User: The target is a KOW domain-containing protein from Calditrichota, possibly a single domain of it, and the binder is a 65-residue minibinder.

Target: MNWFALYTRPRHEKKVYDQLVQKKVETFLPLIERVHQWKDRKKRVSTPLFTSYVFIKIELKDRYYSLQTHGVVRLVSFGGKPATIPDWQIEQLKQVIEHPETVKLEHYLREGDWVQVIDGPFRNIKGRLKELRGETRVVINIDGIYQSASFVIDKSLVEKTDAVENNSR

Starting binder: MTEKEKEKKREKFFKIIHKLDDELYEKHEEEYGDDEPEEKFDKIYEKYEKEFDKVWDEMDKLYEQ

Backbone model:
């Protein structure tokens, strides 16, 4: 069984999630609380971190059971091959979303020092350290959807995990 | 085409998809507000559906070669 992403009709993420859970498909929908200014009021709304995506863990041969769910548009694929998401990325995202106060959506990041969080609610998370919008953040990539999540971290709570391998000598 | 070139094109297509999705969300908020039923969102989506399908089809074609 592997993790995959479903691309949904916009604003159908929760409806898709509920149907899949009812169908007993292992499903993950990361939600964050946002304050939305609408006309003359503010409203707290629980919204998908990755809009139009719902994650499922399935055997690929059984994919049509999930695809027949109302609001699902497609299984995210590259050239007809469904894109898998590493289990450890989903597990890190689950931990991150439990502490959502500084969590933000980011572009997929390929560069930056690898670090591991050594203490606090994000302990053991591995990602890339980046200065973004005047904040020190750890960025965790989610393969298959070309997006990432980030959270604020104090530099004293991270440890570089990159070691220069001495392979050229 | 190299794997690096395929990766770069894939990233470009995802940027287009995510931009279209953002525009659709913004349009829905302008016309119907945050609490409107999915059925109204579906009507706005129908206006964009062909553009979404075109982008997804172009991404699938990357691997025909």
């Amino acid at each position: 069984m592997n993790w995959f992403a479903l691309y949904t009709r916009p604003r159908h993420e929760k409806k898709v999630y509920d149907q899949l859970v009812q169908k007993k498909v292992e499903t993950f929908l990361p939600l964050i609380e946002r304050v939305h200014q609408w006309k003359d009021r503010k409203k707290r709304v629980s919204t998908p971190l990755f809009t139009s995506y719902v994650f499922i863990k399935i055997e690929l041969k059984d994919r049509y059971y999930s695809l027949q769910t109302h609001g699902v548009v497609r299984l995210v694929s590259f050239g007809g091959k469904p894109a898998t998401i590493p289990d450890w990325q989903i597990e890190q995202l689950k931990q991150v979303i439990e502490h959502p106060e500084t969590v933000k959506l980011e572009h997929y990041l390929r560069e930056g020092d690898w670090v591991q969080v050594i203490d606090g609610p994000f302990r053991n998370i591995k990602g890339r350290l980046k200065e973004l919008r005047g904040e020190t953040r750890v960025v965790i990539n989610i393969d298959g959807i070309y997006q990432s999540a980030s959270f604020v971290i104090d530099k004293s709570l991270v440890e570089k995990t990159d070691a220069v391998e001495n392979n050229s000598r | 085409m190299t794997e690096k070139e395929k990766e770069k094109k894939r990233e470009k297509f995802f940027k287009i998809i995510h931009k279209l999705d953002d525009e659709l969300y913004e349009k829905h908020e302008e016309e119907y507000g945050d609490d409107e039923p999915e059925e109204k969102f579906d009507k706005i989506y129908e206006k964009y559906e062909k553009e979404f399908d075109k982008v997804w089809d172009e991404m699938d074609k990357l691997y025909e070669q």

What is the site like?

Model: The binder's two helices cover target residues Tyr7, Pro10, Val76, Phe78, Ile145 and Tyr146, which offer nonpolar surface. The target's Arg9, Arg11, Arg74 and Arg110 add positive charge. All structures and binding outcomes here are computed, with no experiment behind them.

User: Each trial is compared with the incumbent, the best design so far. Is L24F likely to reinforce the interaction?

Model: No, it is predicted to stay as is. In the binder's first helix, leucine and phenylalanine both rest on target Pro10, so the larger ring finds no new partner. The starting design remains the incumbent.

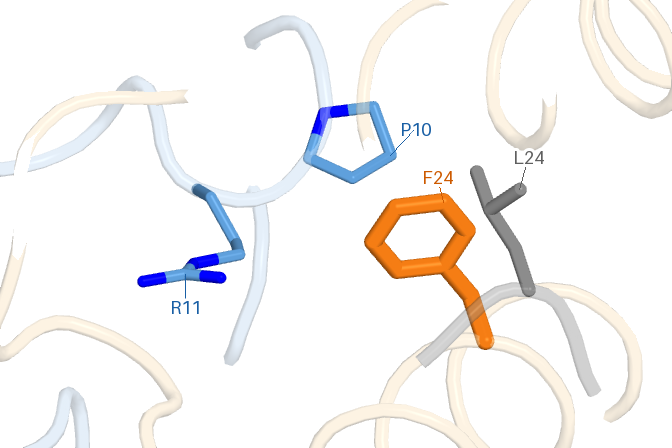
L24F beside target Pro10 and Arg11, with the old side chain gray, the new one orange and target residues blue. These views use one predicted model apiece and draw its polar contacts as dashes; the discussion ignores those that don't recur across predictions.

User: Is Y63W an upgrade or a downgrade?

Model: Neither; it is a predicted sideways move. Near the binder's C-terminus, tryptophan lies against target Phe78 and Gly79, as tyrosine does. The mutation is not kept.

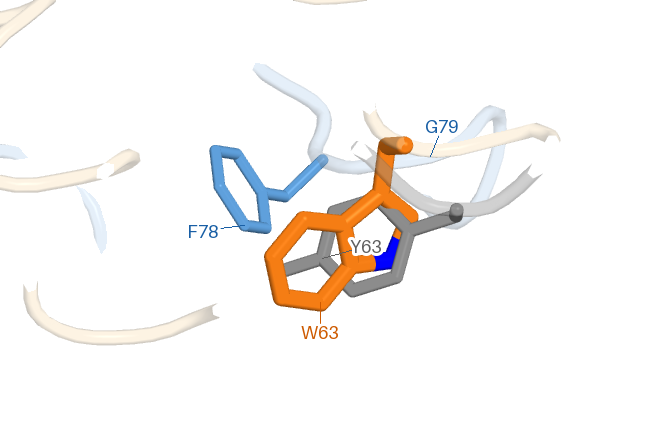
Y63W with target Phe78 and Gly79.

User: How would binding shift with D57N?

Model: It is not expected to shift. Binder Asp57, in the second helix, only grazes target Arg74, as does asparagine, so the charge seems to matter little. The incumbent stands.

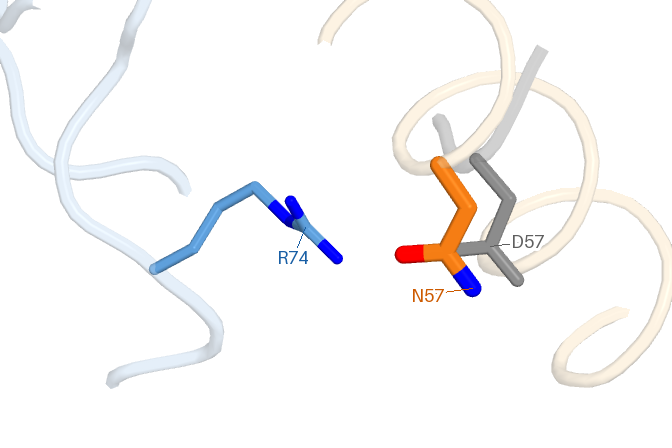
D57N with target Arg74.

User: Classify the effect of R10N, E11V and F41L on binding.

Model: Unchanged, by prediction. Binder Asn10 preserves arginine's contacts with target Phe78 and Tyr146, including the hydrogen bond to the latter. Binder Val11 still touches that tyrosine but cannot form glutamate's salt bridge to target Arg110. Binder Leu41, like phenylalanine, meets target Pro10 and Arg11. None is kept.

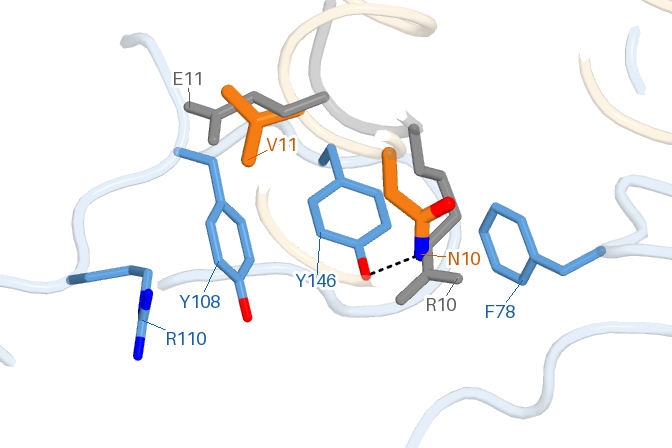
R10N and E11V with target Phe78, Tyr108, Arg110 and Tyr146.

User: Is R10M likely to reinforce the interaction?

Model: No, the modelled interaction is about the same. Methionine still lies against target Phe78 and Tyr146 but gives up the hydrogen bond to the tyrosine, suggesting that bond is dispensable here. The incumbent stays.

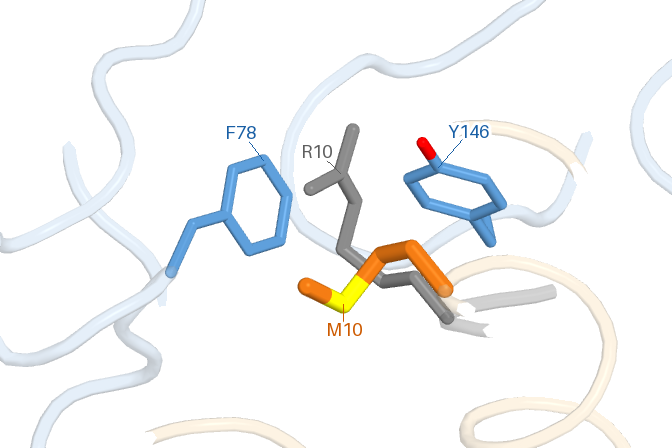
R10M with target Phe78 and Tyr146.

User: Is R10E with F41A an upgrade or a downgrade?

Model: A predicted upgrade, and the new incumbent. Binder Glu10 keeps arginine's contacts with target Phe78 and Tyr146. In the binder's second helix, the small Ala41 leaves target Pro10 but still touches Arg11. Binder His28 and Glu38 now reach target Arg11 and Lys15, respectively. Negative charge may suit this basic site, or less bulk may let neighbours settle, but the mutations are not tested separately.

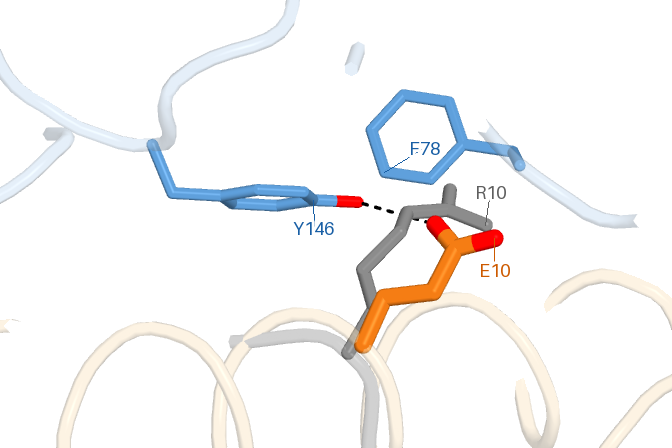
R10E with target Phe78 and Tyr146.

User: How would binding shift if this incumbent took on Y63W?

Model: It is predicted to strengthen greatly, and the mutation is kept. Where tyrosine touches target Phe78 and Gly79, tryptophan lies against Gly79 and Gly80, whose exposed backbone may suit a broad ring. Binder Glu10 gains a hydrogen bond to target Gly79's backbone, while binder Phe14 leaves target Phe78. The same mutation is neutral in the starting design, so its value appears to depend on the surrounding sequence.

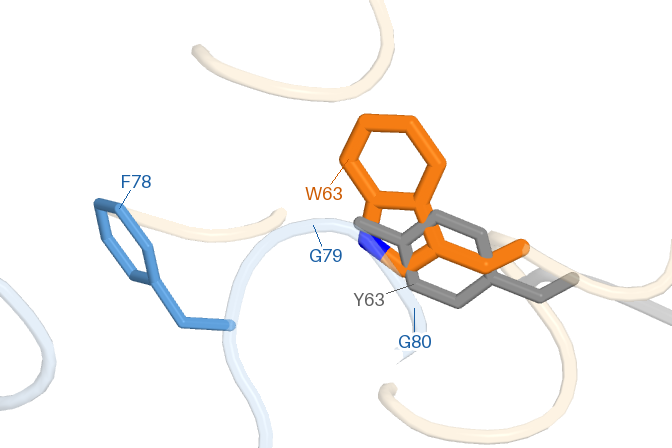
Y63W with target Phe78, Gly79 and Gly80.

User: Classify the effect of E10D with E11M.

Model: Predicted binding decreases, so both are dropped. The binder's shorter Asp10 holds target Phe78 and Gly79 but loses Tyr146. Binder Met11 touches that tyrosine but forfeits the salt bridge to target Arg110. Losing this bridge is tolerated in the trial containing E11V, which hints at aspartate's shorter reach as the cause without isolating it.

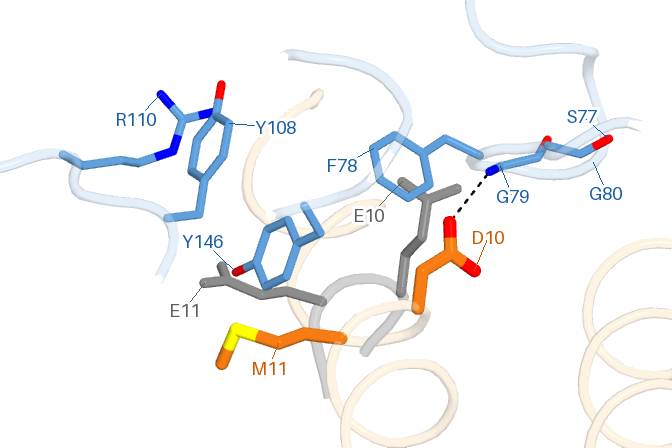
E10D and E11M with target Phe78, Gly79, Arg110 and Tyr146.

User: Are E38K and Y45F likely to reinforce the interaction?

Model: No, they are predicted to undermine it severely. Binder Glu38, in the second helix, touches target His12 and forms a salt bridge with Lys15, whereas lysine makes no lasting contact. Binder Phe45 retains tyrosine's contacts with target Arg9 and Pro10. Charge repulsion is the likelier explanation, though the missing hydroxyl could contribute. Neither is kept.

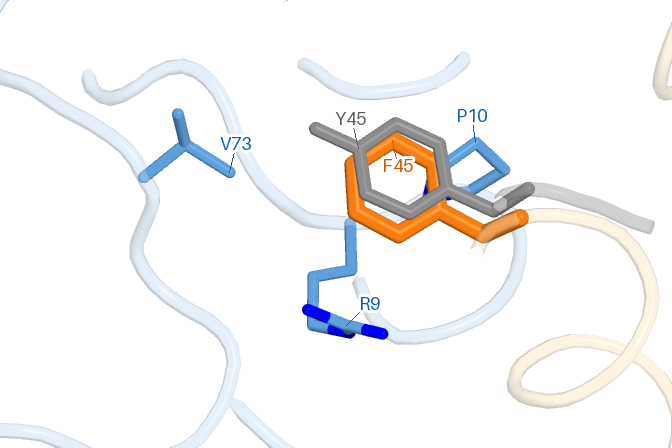
Y45F with target Arg9, Pro10 and Val73.

User: Is the F14M, Y25E and W56F variant an upgrade or a downgrade?

Model: A computed upgrade, and all three carry forward. The binder's flexible Met14 keeps phenylalanine's contacts with target Val76, Ile145 and Tyr146, and adds Tyr53 and Phe78. Binder Glu25 trades tyrosine's packing and hydrogen bonds around target Pro10, Arg11, Glu13 and Thr51 for a salt bridge to Arg11. Binder Phe56, like tryptophan, meets target Tyr7 and Arg74. Better nonpolar fit and charge pairing are both plausible contributors.

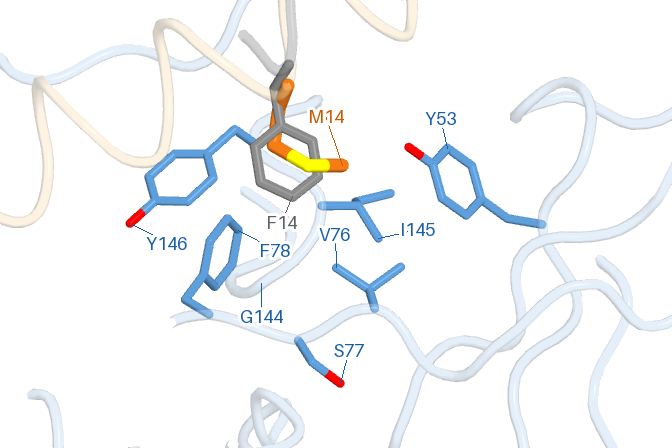
F14M with target Tyr53, Val76, Phe78, Ile145 and Tyr146.

User: How would binding shift with K15F, K19E and D22K?

Model: No shift is expected. These positions in the binder's first helix have no stable contact with the target before or after, which may explain why even charge reversals are tolerated. The incumbent stands.

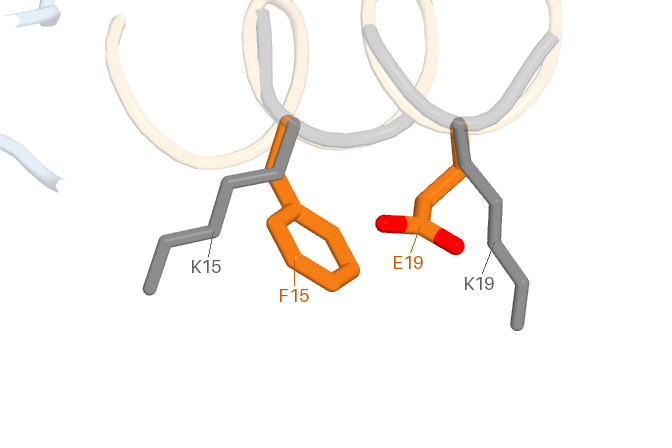
K15F and K19E on the binder.

User: Classify the effect of K15F with V55A.

Model: Predicted binding decreases sharply, and the pair is discarded. Neither position engages the target before or after. Binder His28 loses a hydrogen bond to target Arg11, but the contacts do not explain so large a drop. Valine might support the binder's own second helix, though V55A is not tested alone.

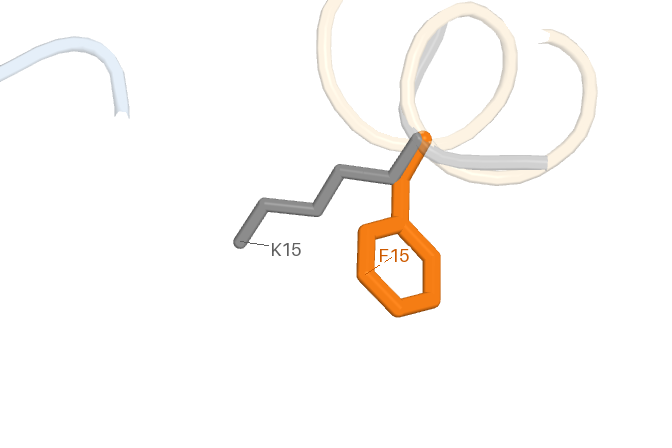
K15F on the binder.

User: Is P37D likely to reinforce the interaction?

Model: Yes, reinforcement is predicted, making this the incumbent. Neither proline nor aspartate at this binder loop position holds on to the target. Nearby, binder Asp35 gains a backbone hydrogen bond to target Arg11, while binder His28 loses its bond to that arginine. The benefit may be indirect, through a more flexible or more negative loop.

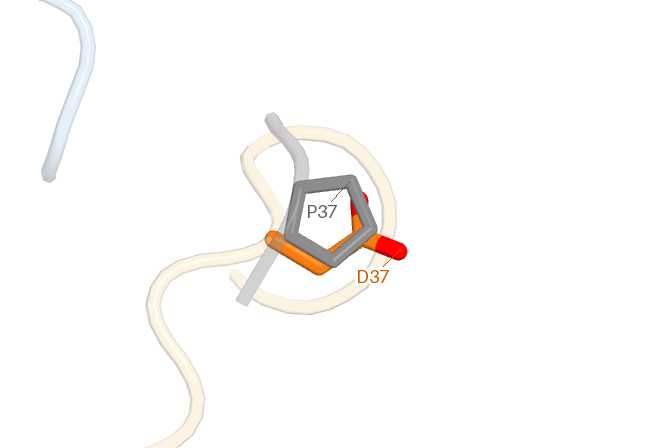
P37D on the binder.

User: Is the K15F, D21L and F52I variant an upgrade or a downgrade?

Model: A predicted downgrade, so the incumbent stays. Binder Leu21 touches target Ser52, giving up aspartate's packing and hydrogen bond with Tyr7. Binder Ile52 keeps phenylalanine's contact with that tyrosine, and binder Phe15 newly reaches target His107. The binder also shifts, and its Glu7 loses its bonds to target Arg110. Removing a polar anchor may be responsible, but the effects cannot be separated.

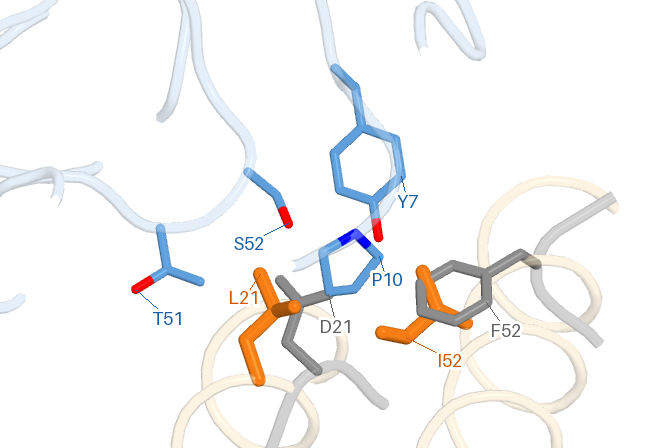
D21L and F52I with target Tyr7, Pro10, Thr51 and Ser52.

User: How would binding shift if this incumbent took on L24F?

Model: It is expected to hold steady. Phenylalanine keeps leucine's contact with target Pro10 and adds Arg11, with no evident benefit. It is not adopted.

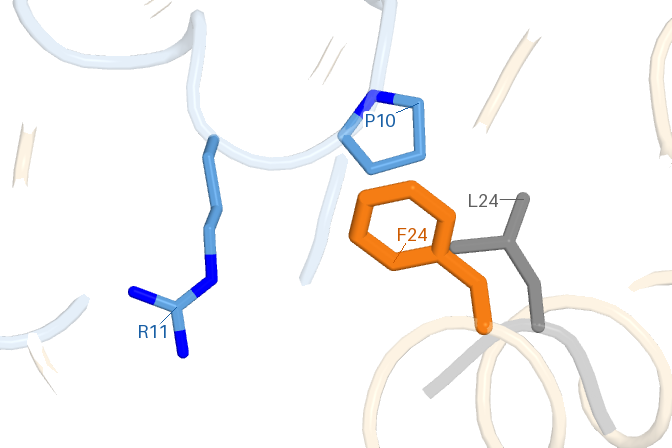
L24F with target Pro10 and Arg11.

User: Classify the effect of E7I.

Model: Unchanged in the prediction, so it is not kept. Binder Glu7, in the first helix, has a salt bridge and a backbone hydrogen bond with target Arg110. Isoleucine instead meets target Phe78 as the binder repositions, and binder Met14 loses target Tyr53 and Val76. The gains and losses may cancel.

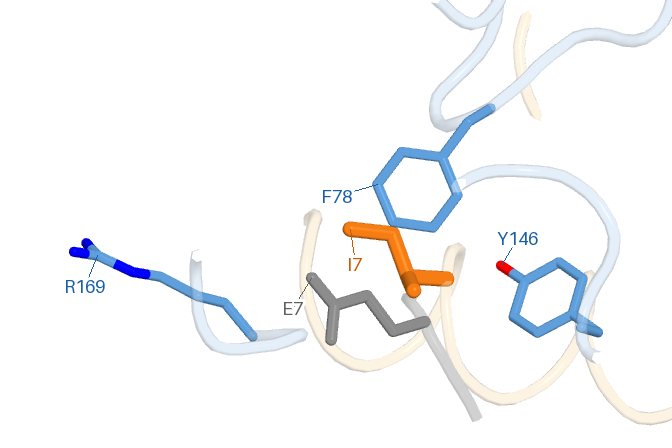
E7I, with the old binder laid onto the new pose, beside target Phe78, Tyr146 and Arg169.

User: Which design is best overall?

Model: The one carrying R10E, F14M, Y25E, P37D, F41A, W56F and Y63W. Its interface is confidently modelled, and its predicted binding is far better than the starting design's.

Final binder: MTEKEKEKKEEKFMKIIHKLDDELEEKHEEEYGDDEDEEKADKIYEKYEKEFDKVFDEMDKLWEQ

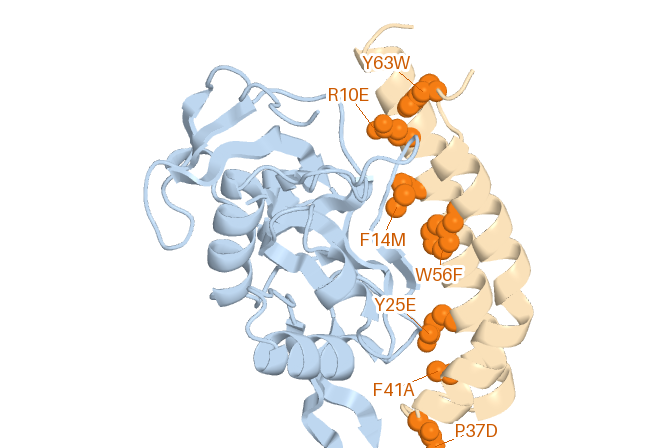
The final complex, with the target pale blue, the binder pale orange and side chains that differ from the start as orange spheres.

User: What does this target want from a binder?

Model: The predictions favor nonpolar packing bordered by acidic side chains. Binder Met14 fits among target Tyr53, Val76, Phe78, Ile145 and Tyr146. Binder Ile17, Phe52 and Phe56 cover target Tyr7, while binder Leu24, Tyr45 and the small Ala41 meet target Pro10. Binder Trp63 is favored once R10E and F41A are present, although its glycine contacts do not persist in the final model.

For charge pairing, the favored design sets binder Glu7 and Glu11 against target Arg110, and binder Glu25 and Glu36 against target Arg11, with aspartate in the binder loop at position 37. Binder Glu38, Asp42 and Asp60 pair with target Lys15, Arg9 and Arg74, respectively. Binder Glu10, His18 and Asp21 likewise hydrogen-bond to target Tyr146, Tyr53 and Tyr7.

The predictions disfavor the combinations containing E38K, E10D, D21L or V55A, though none of these is tested alone. They suggest avoiding positive charge opposite the target's basic residues, shortened or nonpolar replacements for polar anchors, and the assumption that a residue outside the interface is free to change.